# Designing a minibinder against MobC

The target was the bacterial plasmid mobilization relaxosome protein MobC.

Target sequence: MRKRNVHIQFWLDKKEAEVFQKKVKRSGLSREAYLRHLVNGLEPQDAPPPDYYAMMRELHGIGNNLNQIAVKAHTLNVLDVQRYDEACRKIDTAVKKITEAVILPRPME

Starting binder sequence: SSESMSEEERRERLRKLFKAYLPLFKAIDEVFEILRESGVIDEEELDEAQSVFEEVFKAFLKGYDEIEQ

Predicted starting complex, target first:
């Protein structure tokens, strides 16, 4: 495991510090984590709104219920497996895009 | 008076977030259709899951509409 052992200091003027602190606060990250993303060429996004987690929890619960029904249909040989698998892949893709839009930092330009 | 530049940026990010949810809702709706067409209906279980899904979607649409105001 690589140990982080390089210390860096720098000065900001008042306006720069205000902008920086606002961006850090809106990201929900620590100052160090925010800077580390920037050094890696990634711009952190704002923290998700509080109802995002509640919505995803509800949708995850629905998904579990539907999967239980799908297992039953598969056992009885009445599930359109190809269509079901395709829909699941669409769900996986959509969850990935939501995560990228909400949580993952974006590449800088 | 017009909204601040910061407020407009926040609204645009929320629009982007809400639009990212649309494919997810559509894909889950497809799963409901597939399961209903299978004929393996514990109707009560599927109806209960669909009722919860519809409430989540309604809350989503309300939140999205509030952003567009």
């Amino acid at each position: 495991m690589r140990k982080r052992n390089v210390h860096i200091q720098f000065w900001l003027d008042k306006k720069e510090a205000e902008v920086f602190q606002k961006k850090v606060k809106r990201s929900g990250l620590s100052r160090e984590a925010y800077l580390r993303h920037l050094v890696n060429g990634l711009e952190p996004q704002d923290a998700p709104p509080p109802d995002y987690y509640a919505m995803m929890r509800e949708l995850h619960g629905i998904g579990n219920n539907l999967n239980q029904i799908a297992v039953k249909a598969h056992t009885l040989n009445v599930l359109d497996v190809q269509r079901y698998d395709e829909a699941c892949r669409k769900i996986d893709t959509a969850v990935k895009k939501i995560t990228e839009a909400v949580i993952l930092p974006r590449p800088m330009e | 008076s017009s909204e601040s530049m910061s407020e407009e940026e926040r609204r645009e990010r929320l629009r982007k977030l809400f639009k990212a949810y649309l494919p997810l809702f559509k894909a889950i709706d497809e799963v409901f259709e597939i399961l209903r067409e299978s004929g393996v209906i514990d109707e009560e279980e599927l109806d209960e899951a669909q009722s919860v899904f519809e409430e989540v979607f309604k809350a989503f649409l309300k939140g999205y509409d509030e952003i567009e105001q």

Every structure and binding effect described here was predicted by computation, not measured.

## Both binder helices and the region around target D46

Trial 1, L14I with V56Y, was predicted to bind worse than the starting design, which remained the parent (the best design so far). In helix 1, binder L14 had grazed target P49, while isoleucine made no lasting contact. In helix 2, V56 had rested against target E58 and L59, but tyrosine kept only E58, perhaps because its ring fitted poorly. The salt bridge from binder R13 to target D46 also disappeared.

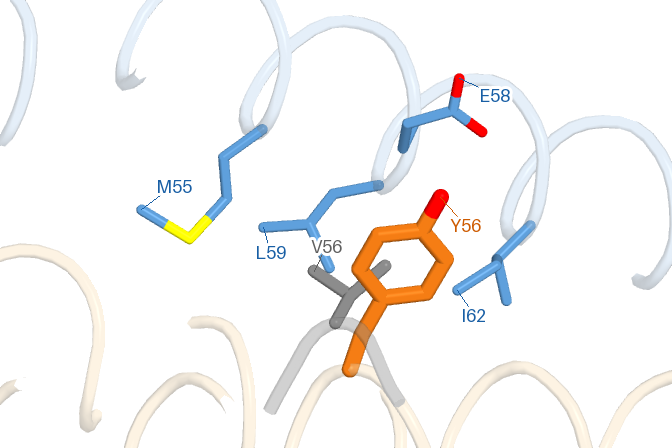
V56Y beside target M55, E58, L59 and I62, with the old side chain gray, the new one orange and target residues blue. These views use one predicted model apiece and draw its polar contacts as dashes; the text goes by what most predictions agree on, which may be fewer bonds.

Trial 2 combined E3F, R13M and E45L, and predicted binding was far worse. In the parent, R13 had paired with target D46, E45 had leaned on target I69, and E3 had no regular partner. Methionine cannot form a salt bridge, but the variant could not be placed reliably on MobC, so the cause stayed open.

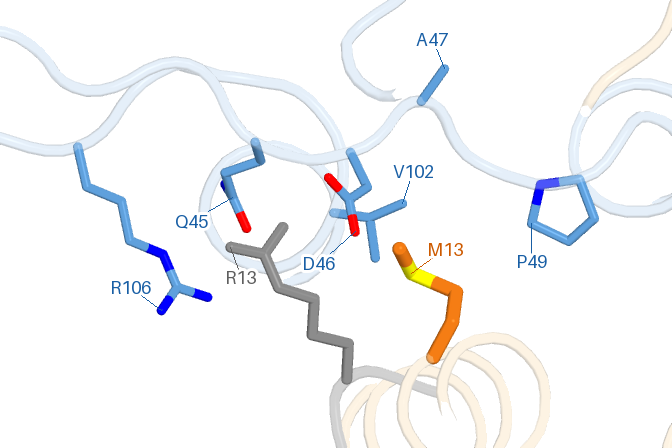
R13M with target Q45, D46, P49, V102 and R106.

With S38A, E45L and V52G, trial 3 was predicted to bind better and became the parent. Binder A38 kept serine's contact with target V78, and L45 kept glutamate's contact with target I69. Both edits set a nonpolar side chain against a nonpolar partner, a plausible source of the gain. Binder G52 only brushed target I62, where valine had packed, so it may simply have been carried along.

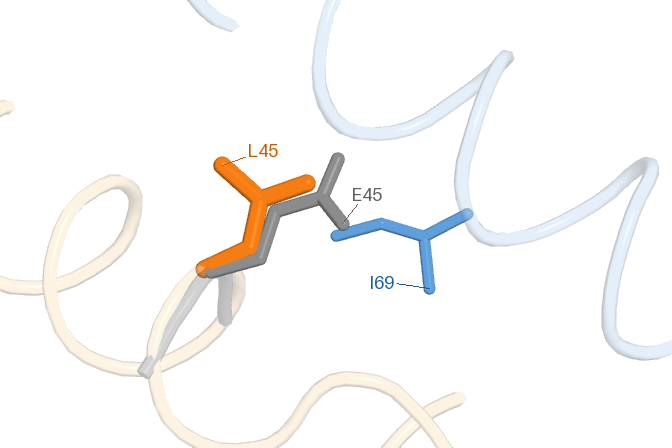
E45L next to target I69.

## The binder's N-terminus and the helical faces

Trial 4 introduced S2Y and E3F and left predicted binding about the same, so neither was kept. At the start of binder helix 1, position 2 stayed free of the target, while F3 found target V19. This extra hydrophobic contact at the periphery brought no evident benefit.

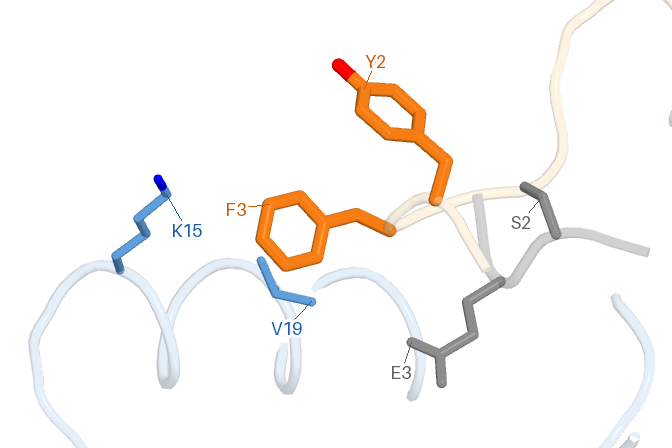
E3F and S2Y with target K15 and V19.

Trial 5, A20I with L24Y, was predicted to bind far worse. Midway along helix 1, binder I20 added target K97 and A101 to alanine's contact with I98. Binder Y24 retained leucine's target partners L59, I91, A94 and I98 and added V95. The added contacts did not explain the decline, though the larger side chains may have crowded a snug interface or buried a hydroxyl unfavorably.

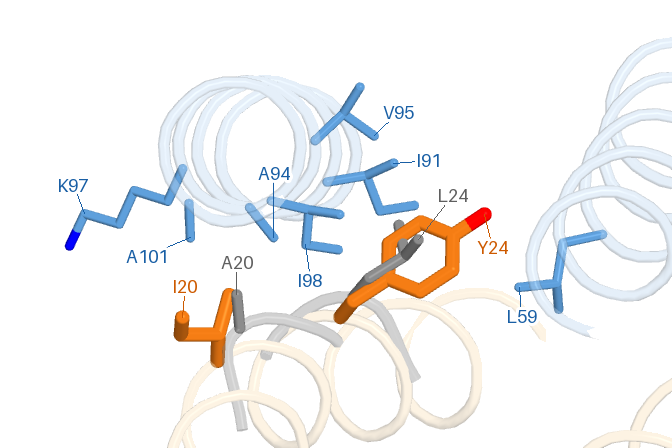
L24Y and A20I among target L59, I91, A94, V95, K97, I98 and A101.

Trial 6 paired I34D with L45I and was predicted to bind far worse. No dependable bound arrangement emerged. The parent's I34 had lain against target R83 and Y84, and its L45 against target I69. Aspartate might seem a good partner for arginine, but it removes nonpolar surface, and both new residues favor helices less than those they replaced. Either edit could have been responsible.

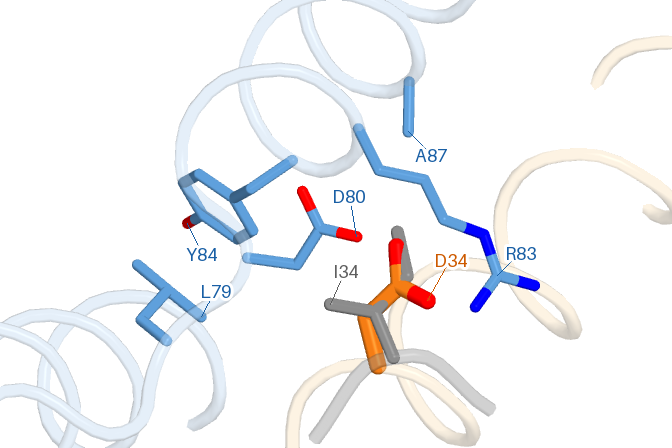
I34D with target L79, D80, R83, Y84 and A87.

After S2Y and V56I in trial 7, predicted binding was essentially unchanged, and the parent stayed. Binder Y2 packed against target K22 and hydrogen-bonded to it, where serine had no stable contact. Binder I56 met target M55, E58 and L59 just as valine had, suggesting room for a slightly larger aliphatic side chain.

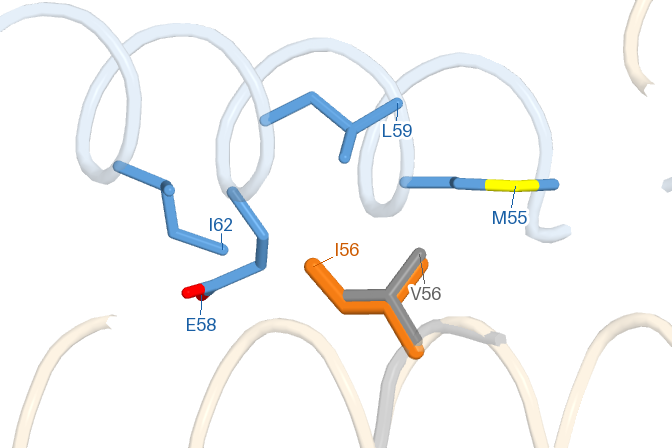
V56I beside target M55, E58, L59 and I62.

## Around target P49, Y52 and M55

Trial 8 brought together R13M, D47R and G63W, was predicted to bind about as well as the parent, and was not kept. Binder R13 had only skimmed target R106 in this parent; methionine had no persistent partner, nor did either residue at binder position 47. Unlike glycine, W63 reached target P49, Y52 and M55 from late in helix 2. Binder I41, L45 and A49 also gained target L76, Q68 and L66, respectively. Arginine at 13 therefore seemed dispensable here, unless gains and losses had cancelled.

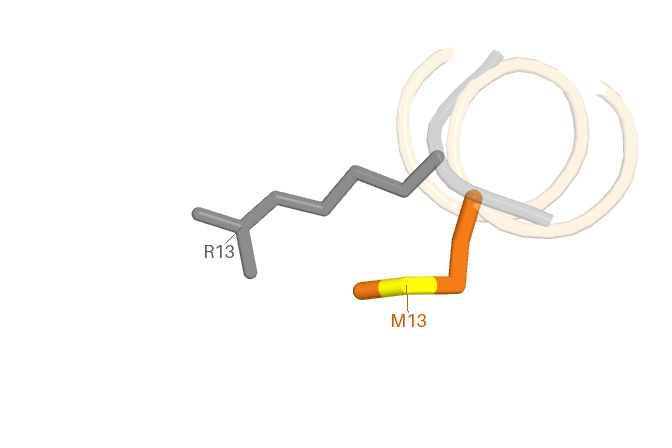
The binder's R13M edit in close-up.

Trial 9, E3F with Y21M, was predicted to bind better, and both edits entered the parent. Binder F3 made only glancing contact with target K22. In helix 1, M21 kept tyrosine's contacts with target Y52, M55 and I98 but gave up M56. Binder L17 gained target Y52, while K16 came near the like-charged target R106. Since E3F had not helped in trial 4, Y21M was the likelier contributor, perhaps because flexible methionine settled more easily into this hydrophobic patch than a rigid ring.

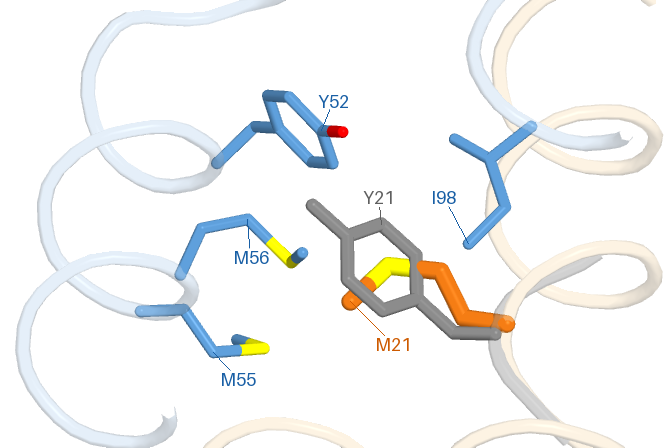
Y21M among target Y52, M55, M56 and I98.

M21A and F53I, in trial 10, made predicted binding far worse. The variant had no trustworthy placement on the target. The parent's M21 had engaged target Y52, M55 and I98, while its F53, on helix 2, had covered target L59 and I62. Shrinking both probably hollowed out the hydrophobic center of the interface.

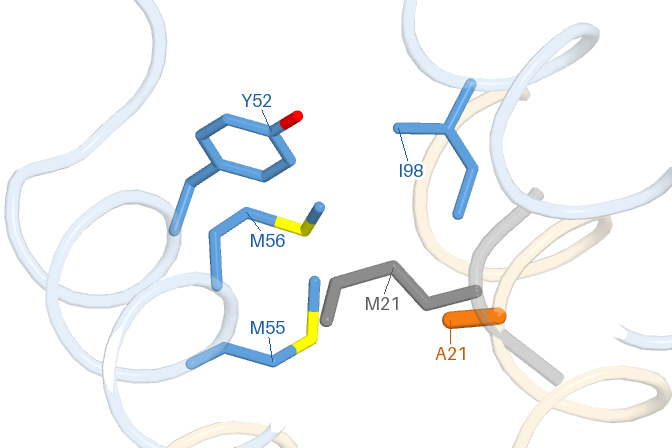
M21A with target Y52, M55, M56 and I98.

## Along the target from M55 to V78

Trial 11 carried R13M and A38Y and was predicted to bind far worse. Its position on MobC was uncertain. In this parent, R13 had touched target D46 and hydrogen-bonded to its backbone, while A38 had sat against target V78. Because R13M had been tolerated in trial 8, suspicion fell more on the bulky tyrosine at the end of helix 1, although the parents differed.

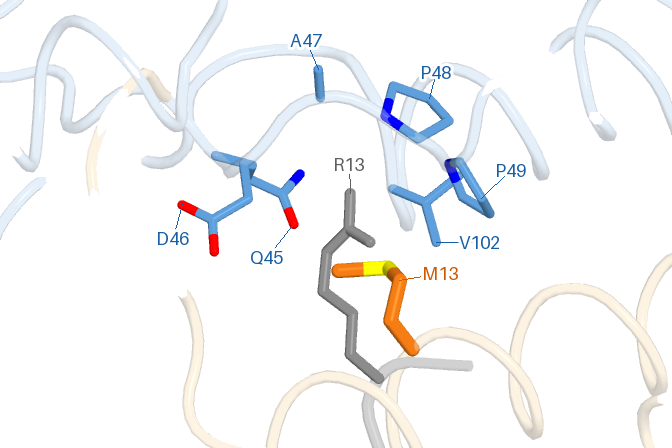
R13M with target Q45, D46, A47, P48, P49 and V102.

For trial 12, V56I with F60I, the prediction was far worse binding. Both helix 2 positions kept their target partners: M55, E58 and L59 for position 56, and M55 for position 60. Elsewhere, binder R13 lost its hydrogen bond to target D46, M21 lost target Y52, and L24 lost target M56, although K16 gained a hydrogen bond to target Q45. V56I had seemed harmless in trial 7, so losing the F60 ring may have unsettled the neighboring packing.

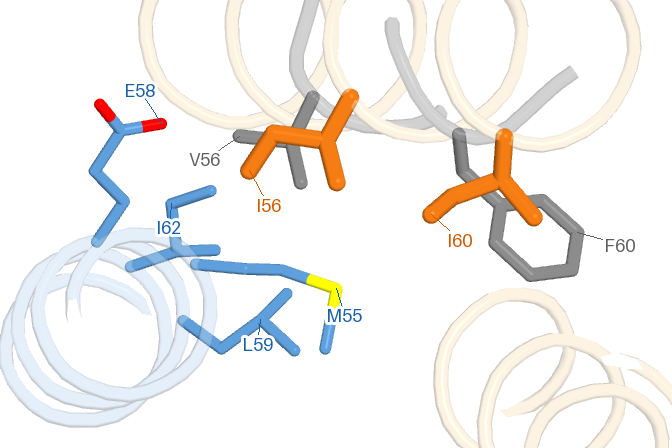
V56I and F60I beside target M55, E58, L59 and I62.

Trial 13, comprising F3W, A38L and V56T, was predicted to bind far worse and gave no credible complex. The parent's F3 had scarcely reached target K22, making the other edits likelier causes. Leucine at binder position 38 may have been too large beside target V78, and threonine at 56 would have put a hydroxyl where valine had met target M55, E58 and L59.

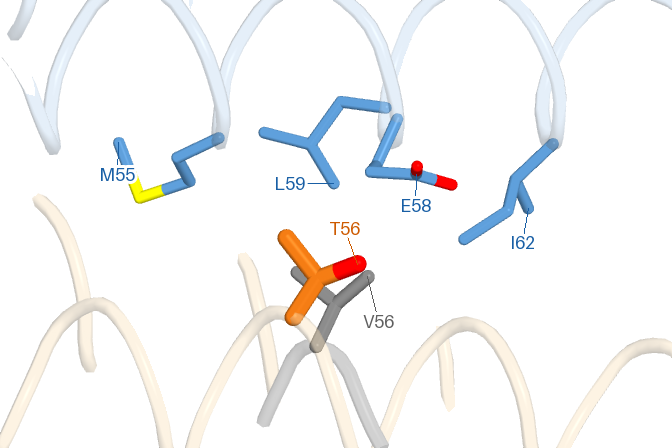
V56T with target M55, E58, L59 and I62.

In trial 14, V31A, L35N and G52P led to far worse predicted binding, with no reliable docking. Binder V31 had contacted target L66 and Y84, and L35 had contacted target L66, I69 and A70, so those edits removed hydrophobic surface facing a shared patch. Binder G52 had hardly met target I62, but proline there could have distorted helix 2. The three effects could not be separated.

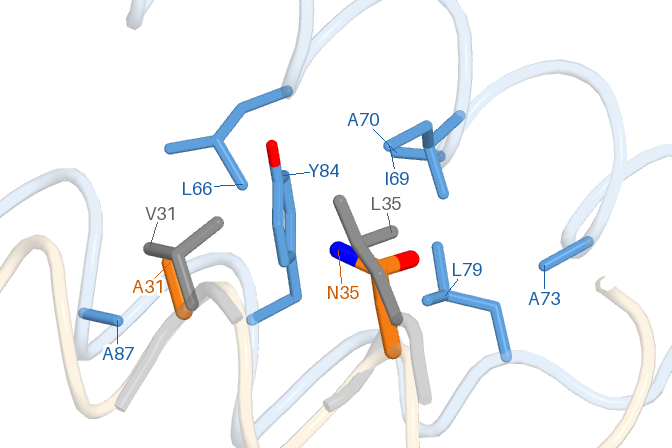
L35N and V31A with target L66, I69, A70 and Y84.

Trial 15 made the edits F3L, L17A and L35I and was predicted to bind worse. Binder L17 had nestled against target P49, Y52 and V102, whereas alanine merely grazed target I98, A101 and V102. Binder I35 kept target L66 and I69 but lost A70, and I28 lost target L59. This thinner packing apparently outweighed a new backbone hydrogen bond between binder L3 and target K23.

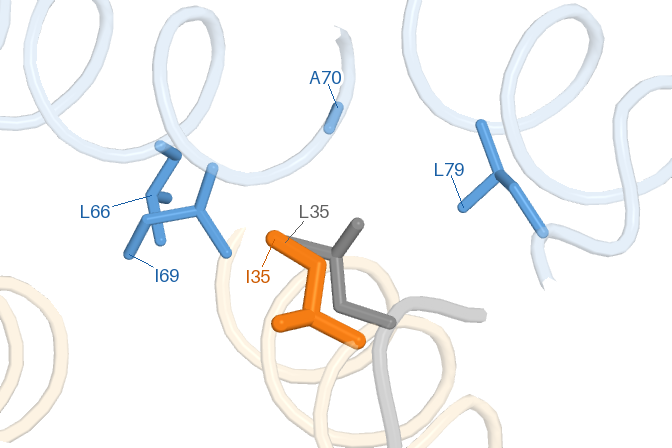
L35I beside target L66, I69, A70 and L79.

## The face of helix 1 and the binder's ends

Trial 16, with F3E, M21F and A38S, was predicted to bind far worse. Binder position 3 lost its faint contact with target K22, and S38 still met target V78. Binder F21 added target M56 to methionine's partners, yet L14, L24 and I28 lost target P49, M56 and L59, respectively. A ring at 21 may have displaced its neighbors, and serine restored a polar group beside a valine. Both inferences agreed with trials 3 and 9.

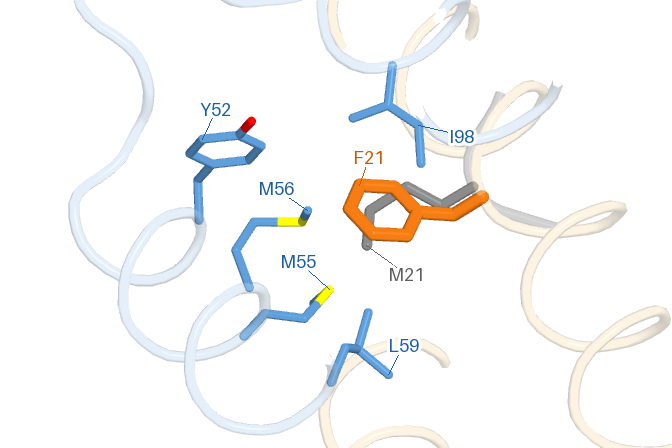
M21F among target Y52, M55, M56, L59 and I98.

F3R and S4E made no appreciable difference to predicted binding in trial 17, and the parent was retained. Neither new residue held a contact with the target. Phenylalanine's light touch on target K22 thus seemed expendable, which strengthened the case for Y21M in trial 9.

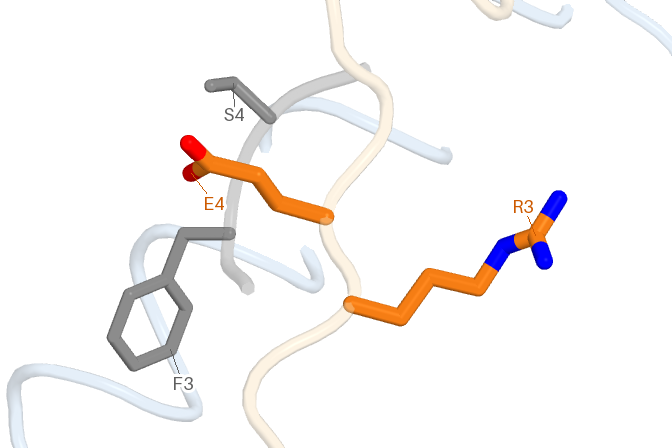
The binder's F3R and S4E edits in close-up.

Trial 18 joined A27Y to G63W, was predicted to bind better, and became the parent. Binder Y27 kept alanine's contacts with target K90 and I91 and extended to A94. Binder W63 lay against target P49 and M55, where glycine had offered no lasting contact. Binder L24 gained target V95, while M21 lost target M55 and V40 lost target A73. The rings plausibly covered more nonpolar surface at the interface's edges, but neither was tested alone, and G63W had also appeared in the neutral trial 8.

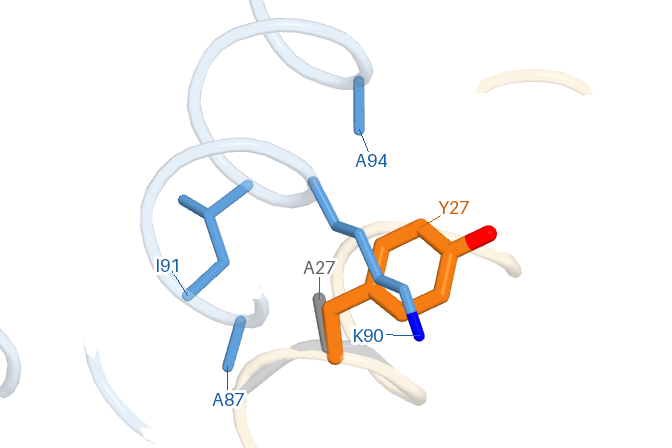
A27Y beside target A87, K90, I91 and A94.

## The whole interface

The best design came from trial 18 and was predicted to bind far better than the start, with a confidently modelled interface. It carried E3F, Y21M, A27Y, S38A, E45L, V52G and G63W.

Final binder sequence: SSFSMSEEERRERLRKLFKAMLPLFKYIDEVFEILREAGVIDEELLDEAQSGFEEVFKAFLKWYDEIEQ

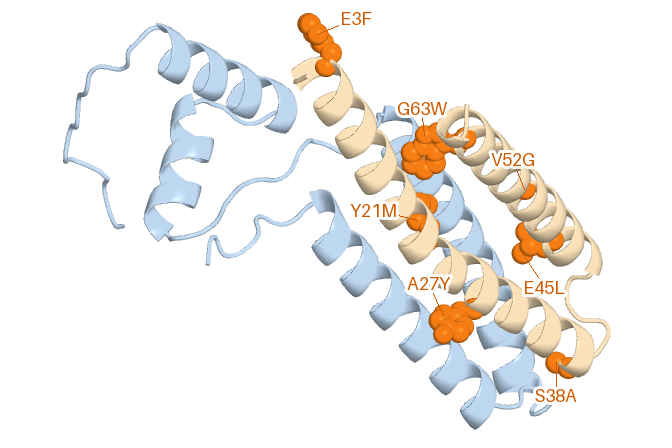
The final complex, with the target pale blue, the binder pale orange and side chains that differ from the start as orange spheres.

The predictions favored a continuous hydrophobic face across both binder helices. L17, M21, L24, I28, V31, I34 and L35 carried much of it on helix 1, and L45, F53, V56 and F60 on helix 2. Around it, modelled salt bridges joined binder E30 to target K90, E33 and E37 to target R83, and D42 to target K72, though no trial edited those acidic residues.

Because edits always came in groups, preferences at single binder positions remained inferences. The predictions favored methionine at 21, alanine at 20 and 38, leucine at 17, 24, 35 and 45, valine or isoleucine at 56, phenylalanine at 53 and 60, and aromatic rings at 27 and 63. They argued against added bulk at 20, 24 or 38, shrinking the central hydrophobic residues or making them polar, and proline within helix 2. New contacts from the binder's N-terminus brought little predicted benefit.